# Designing a minibinder against translation initiation factor IF-3

The target is bacterial translation initiation factor IF-3.

Target sequence: MRRGRGQDRERDARTNKRIRAREVMVIESNGEKVGVMPIEIALKRAQDQGLDLVEVAPNANPPVCKILDYGKYKYQQKKKKSEARKHQVRHDLKEVKLRPKTDEHDYDFKLKHVRRFLESGDKVKVTVMFRGREIIHKDIAIDRLREIAKNVEDIAKVEVQPRMEARTMHMILAPDAAKLAKRKKEEEKRAEESARHTEEAQGANTGGEAHSSNAPSVDVPGAQS

Starting binder sequence: GATEEERRRWQRLLEIERRLLEIYKETGDEEILERIWDIILDLMPDVEKMSAEELEQYIELYMEAYRASGDKDFLTIVRMLRRELRKKQ

Predicted complex (target, then binder):
Amino acid sequence: MRRGRGQDRERDARTNKRIRAREVMVIESNGEKVGVMPIEIALKRAQDQGLDLVEVAPNANPPVCKILDYGKYKYQQKKKKSEARKHQVRHDLKEVKLRPKTDEHDYDFKLKHVRRFLESGDKVKVTVMFRGREIIHKDIAIDRLREIAKNVEDIAKVEVQPRMEARTMHMILAPDAAKLAKRKKEEEKRAEESARHTEEAQGANTGGEAHSSNAPSVDVPGAQS
Amino acid sequence: GATEEERRRWQRLLEIERRLLEIYKETGDEEILERIWDIILDLMPDVEKMSAEELEQYIELYMEAYRASGDKDFLTIVRMLRRELRKKQ
Repeated sequence: MRRGRGQDRERDARTNKRIRAREVMVIESNGEKVGVMPIEIALKRAQDQGLDLVEVAPNANPPVCKILDYGKYKYQQKKKKSEARKHQVRHDLKEVKLRPKTDEHDYDFKLKHVRRFLESGDKVKVTVMFRGREIIHKDIAIDRLREIAKNVEDIAKVEVQPRMEARTMHMILAPDAAKLAKRKKEEEKRAEESARHTEEAQGANTGGEAHSSNAPSVDVPGAQS
Repeated sequence: GATEEERRRWQRLLEIERRLLEIYKETGDEEILERIWDIILDLMPDVEKMSAEELEQYIELYMEAYRASGDKDFLTIVRMLRRELRKKQ
């Protein structure tokens, strides 16, 4: 079943019998290209190995499929996306829209979205839309945009200051990689401290008499490591 | 800087709003004022590029709109235009 583009942007890859192409390029689990073959032969090849046939490049001609463990593939794909996001300069531009006189609840909701997009590495265009007489609230709108910028200054910078364009006013916020990296390090440090306190509370390390032959009894890194 | 095309557009819109205001004075039709407000919204991005003379013409128009309608929202627009005019001095 296929969903519209606006509903689901990150669909699971087609696998096994859900692959619709009649011929596919097959890659073994070790990365070796086997070649183009009919789908029935590719399916049997995966089945004989106790693995899945996964359509990893559906837009290629012929589509590219890889023989692999699908559960492991999904886990590794999720991990790759996380790591690529850390090392990649993200230039996606998200848009958050406001009215000139947004109530406090809607403002807080929109601000959370702005913060979340910036934390994900996206630029954010914050747009205030005016209709007719609402233009009298232009100065209030400027103050709202500056308030948002101040709220996210710990993770972002203002790339484009508030300005009118046609019937809207907008500002562009860019994530600040250095500030985001600093925030991530602080989160990792707290996680390590919390884990250490949990282990100390359990007393798991106090019996330190189980040693390997090459280490003194003091400060052996984990008996199992 | 403003282009000649932009300055001609601003002059044309000024004429349109003057005519709309005259119709409002004769009819009391509040929809005419809403047309003026749509034009104000369309002009707002350009206000910082207007010359002092252009700003003064629009200020005079919106003061007249205030006097004719009693609508204090026009005074808010006049204040915005006067702020831009001060930047030109």

All structures and outcomes here come from computation, and none is measured in the lab.

## Helices 2 and 4 along target I135 and I136

Problem: What does E34→D + W37→Y + I77→P + R79→E do to the starting binder?

Solution: Predicted binding is greatly reduced, and the mutant cannot be placed reliably on the target. Originally, binder E34 forms a salt bridge with target R133, while W37 lies against target R133, I135 and I136. Shrinking both could loosen that patch, and proline probably disrupts helix 4, but these effects cannot be separated. The starting design remains the current lead.

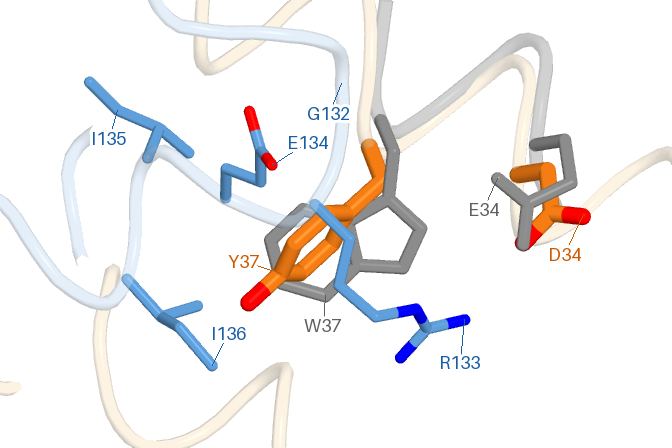
W37→Y + E34→D overlaid on the starting pose near target R133, I135 and I136, with old side chains gray, new ones orange and target residues blue. Only one of the repeated predictions is pictured each time, with dashes for its possible hydrogen bonds; the description keeps to bonds found in a majority of the models.

Problem: How does the single mutation L41→M fare?

Solution: Predicted affinity falls sharply. Binder L41, on helix 2, nestles among target F130, R131, I135 and R167, whereas the mutant has no dependable binding mode. Methionine is also hydrophobic but is longer and unbranched, which suggests that this site needs leucine's shape.

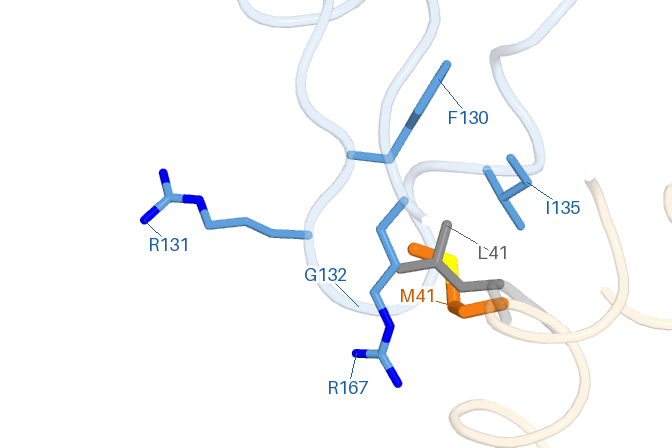
L41→M among target F130, R131, I135 and R167.

Problem: What comes of E34→R + D73→H + I77→Y + M80→I?

Solution: This set is expected to hurt badly, and no convincing complex emerges. Binder E34 and D73 both pair with target R133 in the current lead. Removing two acids and placing a positive charge beside that arginine is a likely cause, though the other two mutations may contribute.

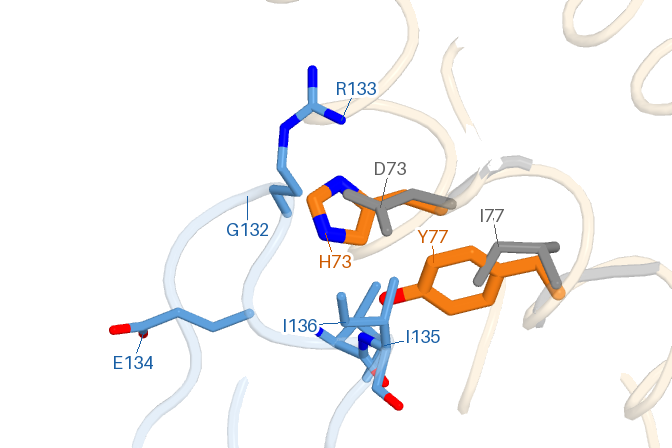
D73→H + I77→Y overlaid on the earlier pose near target R133, I135 and I136.

Problem: What happens with M80→F on helix 4?

Solution: Predicted binding is improved, and this mutant becomes the current lead. Phenylalanine touches target I136 and K138, as methionine does, but its rigid ring may cover their hydrocarbon portions better. Elsewhere, binder P45 gains contact with target E165, and binder R83 now sits near the like-charged target K138.

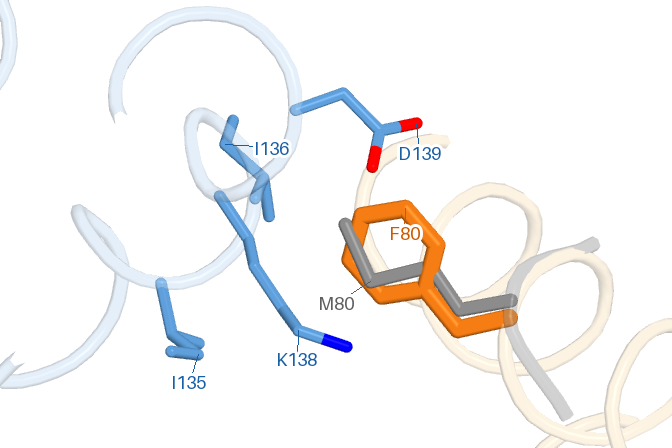
M80→F beside target I136 and K138.

Problem: Where does L41→A + F80→M take the design?

Solution: Predicted affinity drops steeply, leaving the binder's position uncertain. Alanine is probably too short to fill leucine's place between target F130, I135 and R167. The mutant also gives up the ring against target I136 and K138, so both mutations may matter.

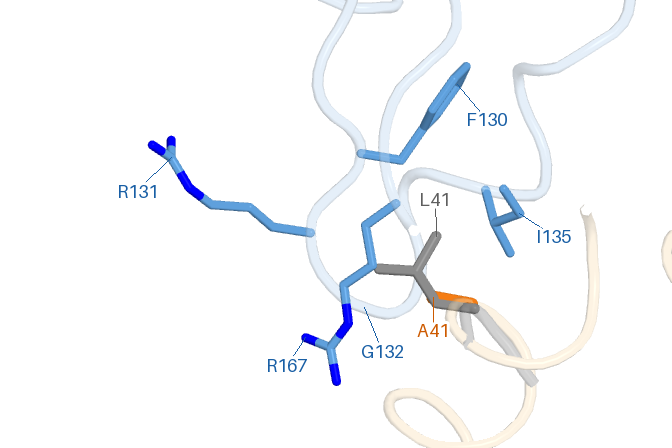
L41→A facing target F130, I135 and R167.

Problem: What is the effect of D73→E + R83→I, both on helix 4?

Solution: The pair is expected to reduce affinity. Binder E73 preserves the salt bridge to target R133 and the contact with I136. Isoleucine at 83, however, loses the salt bridge to target D139, and binder M44 loses touch with target K138. The contacts point to R83→I, although it is not tested alone.

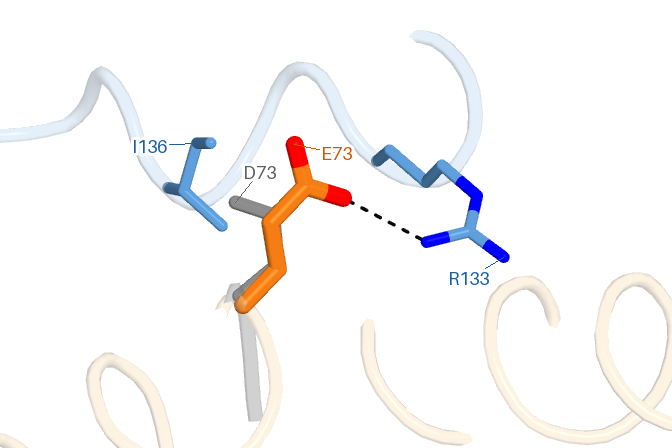
D73→E beside target R133 and I136.

Problem: How does L41→M behave with F80 in place?

Solution: Predicted binding is again much reduced. Leucine's contacts with target F130, R131, I135 and R167 give way to a model with no settled arrangement. The phenylalanine on helix 4 apparently cannot compensate for this change on helix 2.

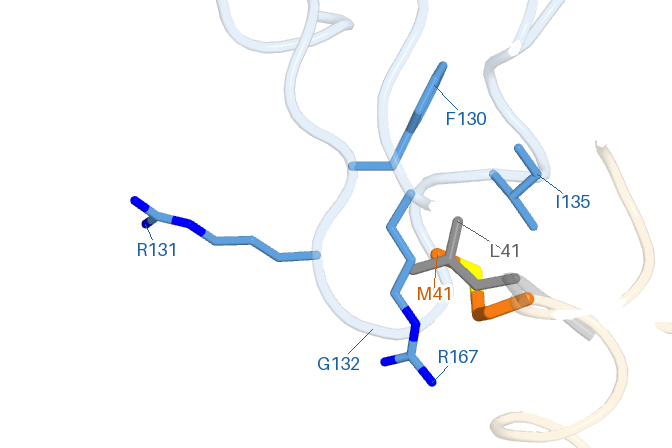
L41→M with target F130, R131, I135 and R167 around it.

Problem: What follows from I40→T + D73→W?

Solution: A large loss of affinity is predicted, with no trustworthy placement. In the current lead, binder I40 only grazes target I135, while D73 pairs with target R133 and touches I136. Tryptophan removes that charge and adds bulk, making it the likelier culprit, though a polar threonine could also unsettle helix 2.

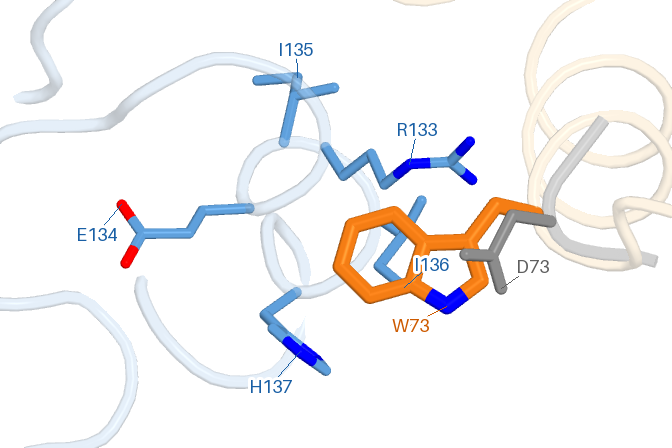
D73→W overlaid on the earlier pose near target R133 and I136.

## The surfaces around target K138 and R133

Problem: How does the design respond to M44→Y + D71→W + I77→V + R83→H?

Solution: Predicted affinity falls a long way, and the complex is no longer well defined. Binder M44 normally rests against target I135, K138 and M164, where a stiff tyrosine may fit poorly. The mutations also remove the charged partners of target R133 and D139, binder D71 and R83, so several causes are plausible.

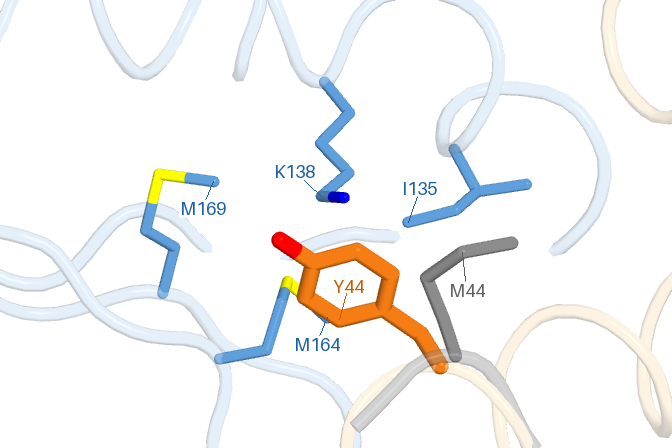
M44→Y overlaid on the earlier pose among target I135, K138 and M164.

Problem: What about E34→S + L41→K + D71→L + T76→K?

Solution: These mutations are expected to reduce affinity severely, and the model finds no clear way to seat the binder. Two acids that pair with target R133 disappear. Lysines also replace side chains touching target I135 and I136, probably forcing charge onto a hydrophobic surface already flanked by arginines.

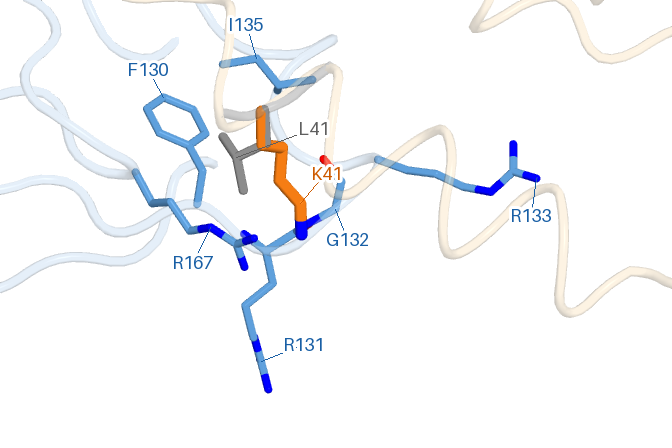
L41→K overlaid on the earlier pose near target F130, I135 and R167.

Problem: What does E30→K + T76→V change?

Solution: Predicted affinity rises, and both mutations join the current lead. Binder position 30 has no lasting target contact before or after, while position 76 touches target I136 in both designs. Valine replaces threonine's hydroxyl with a methyl group, plausibly a better neighbor for isoleucine, but an indirect contribution from K30 remains possible.

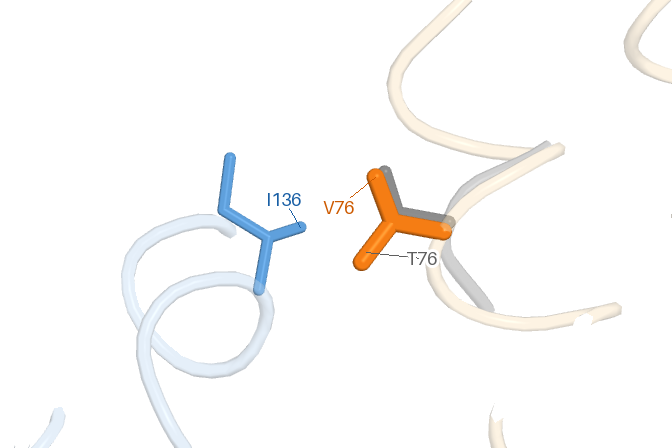
T76→V next to target I136.

Problem: How does A2→P + E6→D + W37→F + K88→Q turn out?

Solution: The combination is expected to enhance affinity, and all four mutations enter the current lead. Binder positions 2, 6 and 88 make no consistent target contact. F37 keeps tryptophan's contact with target R133 but loses I135 and I136, while binder D38 gains a salt bridge to target R167. The smaller ring may let helix 2 settle differently, though no single mutation can be credited.

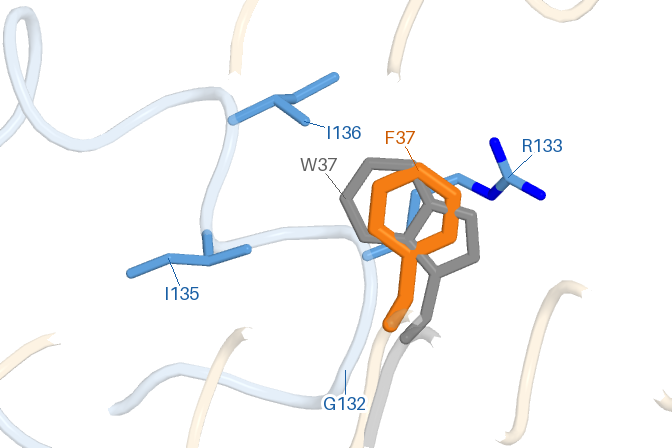
W37→F near target R133, I135 and I136.

Problem: What results from E34→R + F37→L + L41→G + D73→N?

Solution: Predicted binding is heavily reduced, with no credible bound structure. Binder E34, F37 and D73 all meet target R133, and the mutant replaces both acids and the ring. Glycine also strips away the side chain at 41 and may destabilize helix 2.

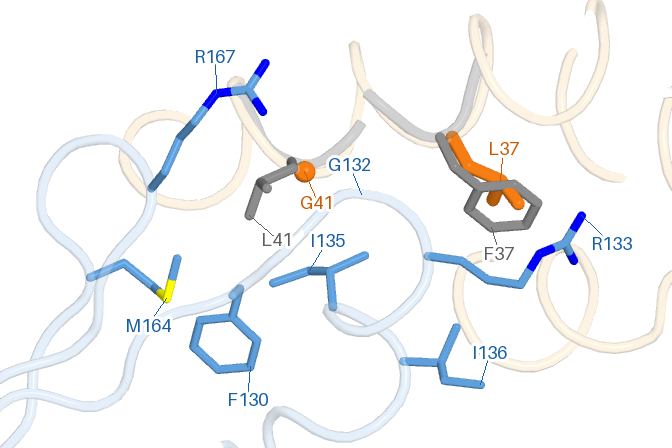
L41→G + F37→L overlaid on the earlier pose near target F130, R133, I135 and R167.

Problem: What does F80→M + R83→K do on helix 4?

Solution: It is expected to hurt considerably, and the binder's orientation becomes unclear. The ring against target I136 and K138 is gone, reversing an earlier gain. Lysine retains the positive charge but may reach target D139 less well than arginine. The old contacts only partly explain so large a loss.

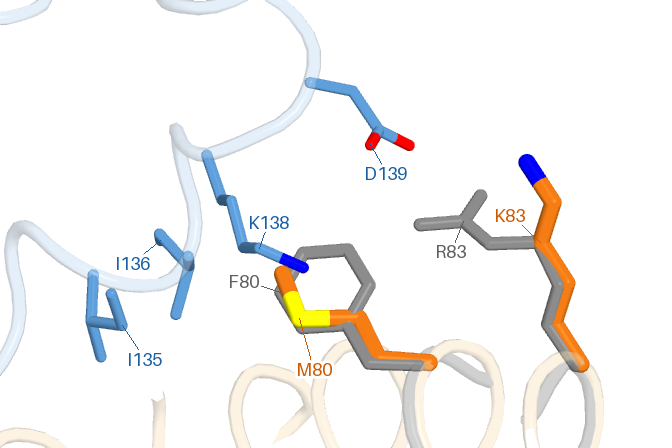
F80→M + R83→K overlaid on the earlier pose beside target I136, K138 and D139.

## Helix 2 and the target loops at F130 and R167

Problem: How does L41→F + F80→Y compare with the current lead?

Solution: Predicted affinity falls markedly, and no reliable complex forms in the model. One mutation puts a ring where leucine fits between target F130, I135 and R167. The other adds a hydroxyl to the ring beside target I136 and K138. Either could disturb the fit.

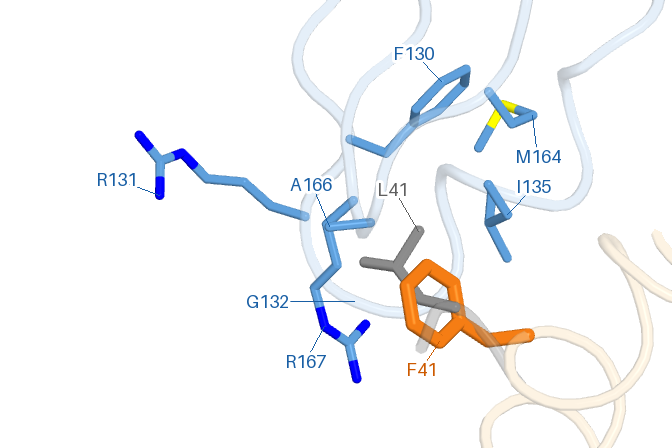
L41→F among target F130, R131, I135 and R167.

Problem: And what does L41→F do alone?

Solution: Predicted binding is strongly reduced, although this mutant does retain a modelled pose. Phenylalanine touches target F130, I135 and R167 but loses leucine's contacts with R131 and G132. Binder D42 also loses its salt bridge to target R167, and binder P45 its contact with target A166. The larger side chain seems to push its neighbors out of position.

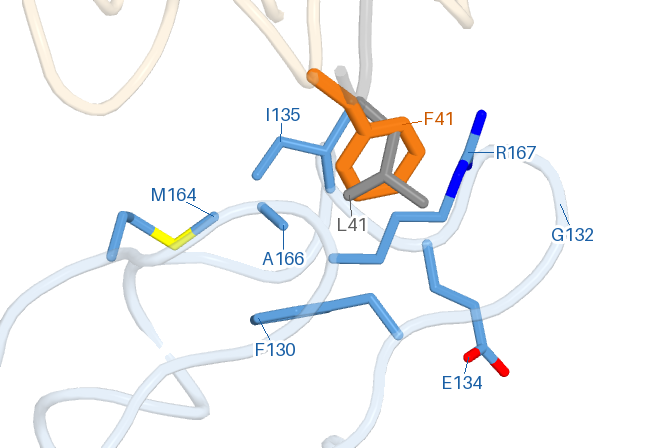
L41→F near target F130, I135, A166 and R167.

Problem: What is the outcome of E34→H + P45→I?

Solution: Predicted affinity falls. Histidine merely brushes target R133, where glutamate makes a salt bridge. Binder P45 lies against target M164, E165 and A166, but isoleucine keeps only E165. Binder R83 is no longer close to target K138, yet any relief from repulsion appears too small to offset the losses.

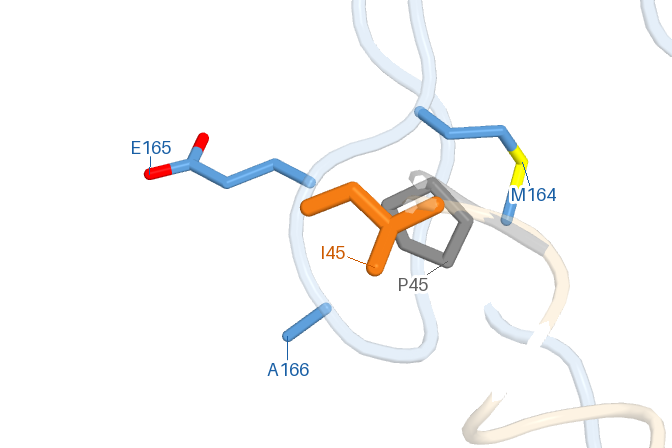
P45→I beside target M164, E165 and A166.

Problem: How does D38→Q affect the design?

Solution: It is expected to reduce affinity greatly, and the binder no longer docks with any certainty. Neutral glutamine cannot reproduce the salt bridge from binder D38 to target R167, suggesting that the charge matters. Earlier leads dock with D38 unpaired, however, so the bridge may not be the whole explanation.

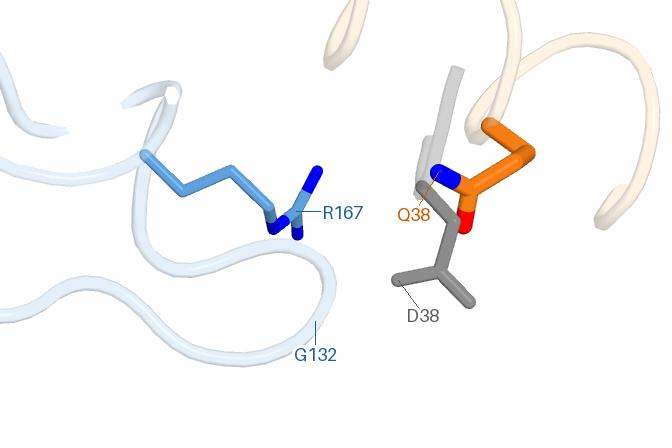
D38→Q near target G132 and R167.

## The whole interface

The best design carries A2→P + E6→D + E30→K + W37→F + T76→V + M80→F + K88→Q. Its predicted binding is greatly improved over the start, and its interface is modelled with confidence.

Final binder sequence: GPTEEDRRRWQRLLEIERRLLEIYKETGDKEILERIFDIILDLMPDVEKMSAEELEQYIELYMEAYRASGDKDFLVIVRFLRRELRKQQ

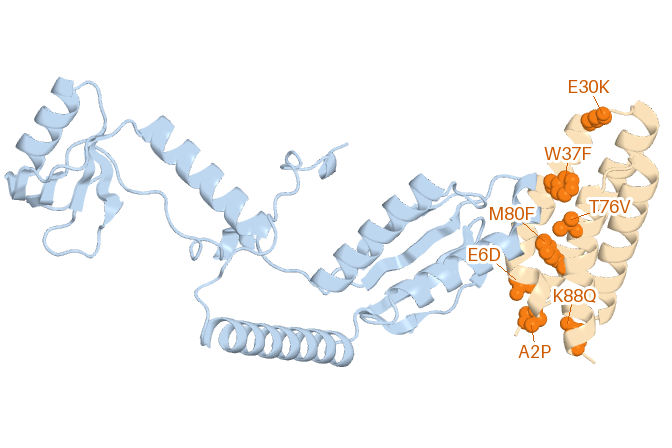
The final complex, with the target pale blue, the binder pale orange and side chains that differ from the start as orange spheres.

The predictions favor a closely fitted hydrophobic center. Binder position 41 calls for leucine against target F130, R131, G132, I135 and R167, since methionine or phenylalanine alone sharply lowers predicted affinity. At binder position 80, phenylalanine is preferred to methionine over target I136 and K138. Support for the other nonpolar positions comes only from combined mutations: binder V76 meets target I136, F37 meets target R133, and M44 and P45 cover the region around target M164.

Around that center, the favored designs match the target's charges. Binder E34, D71 and D73 surround target R133, binder D38 and D42 pair with target R167, and binder R83 reaches target D139. Of these, only D38 is probed alone.

The models argue against resizing binder L41, neutralizing or reversing those acids, or giving up R83. They favor snug nonpolar side chains over target I135 and I136, bordered by acids facing target R133 and R167.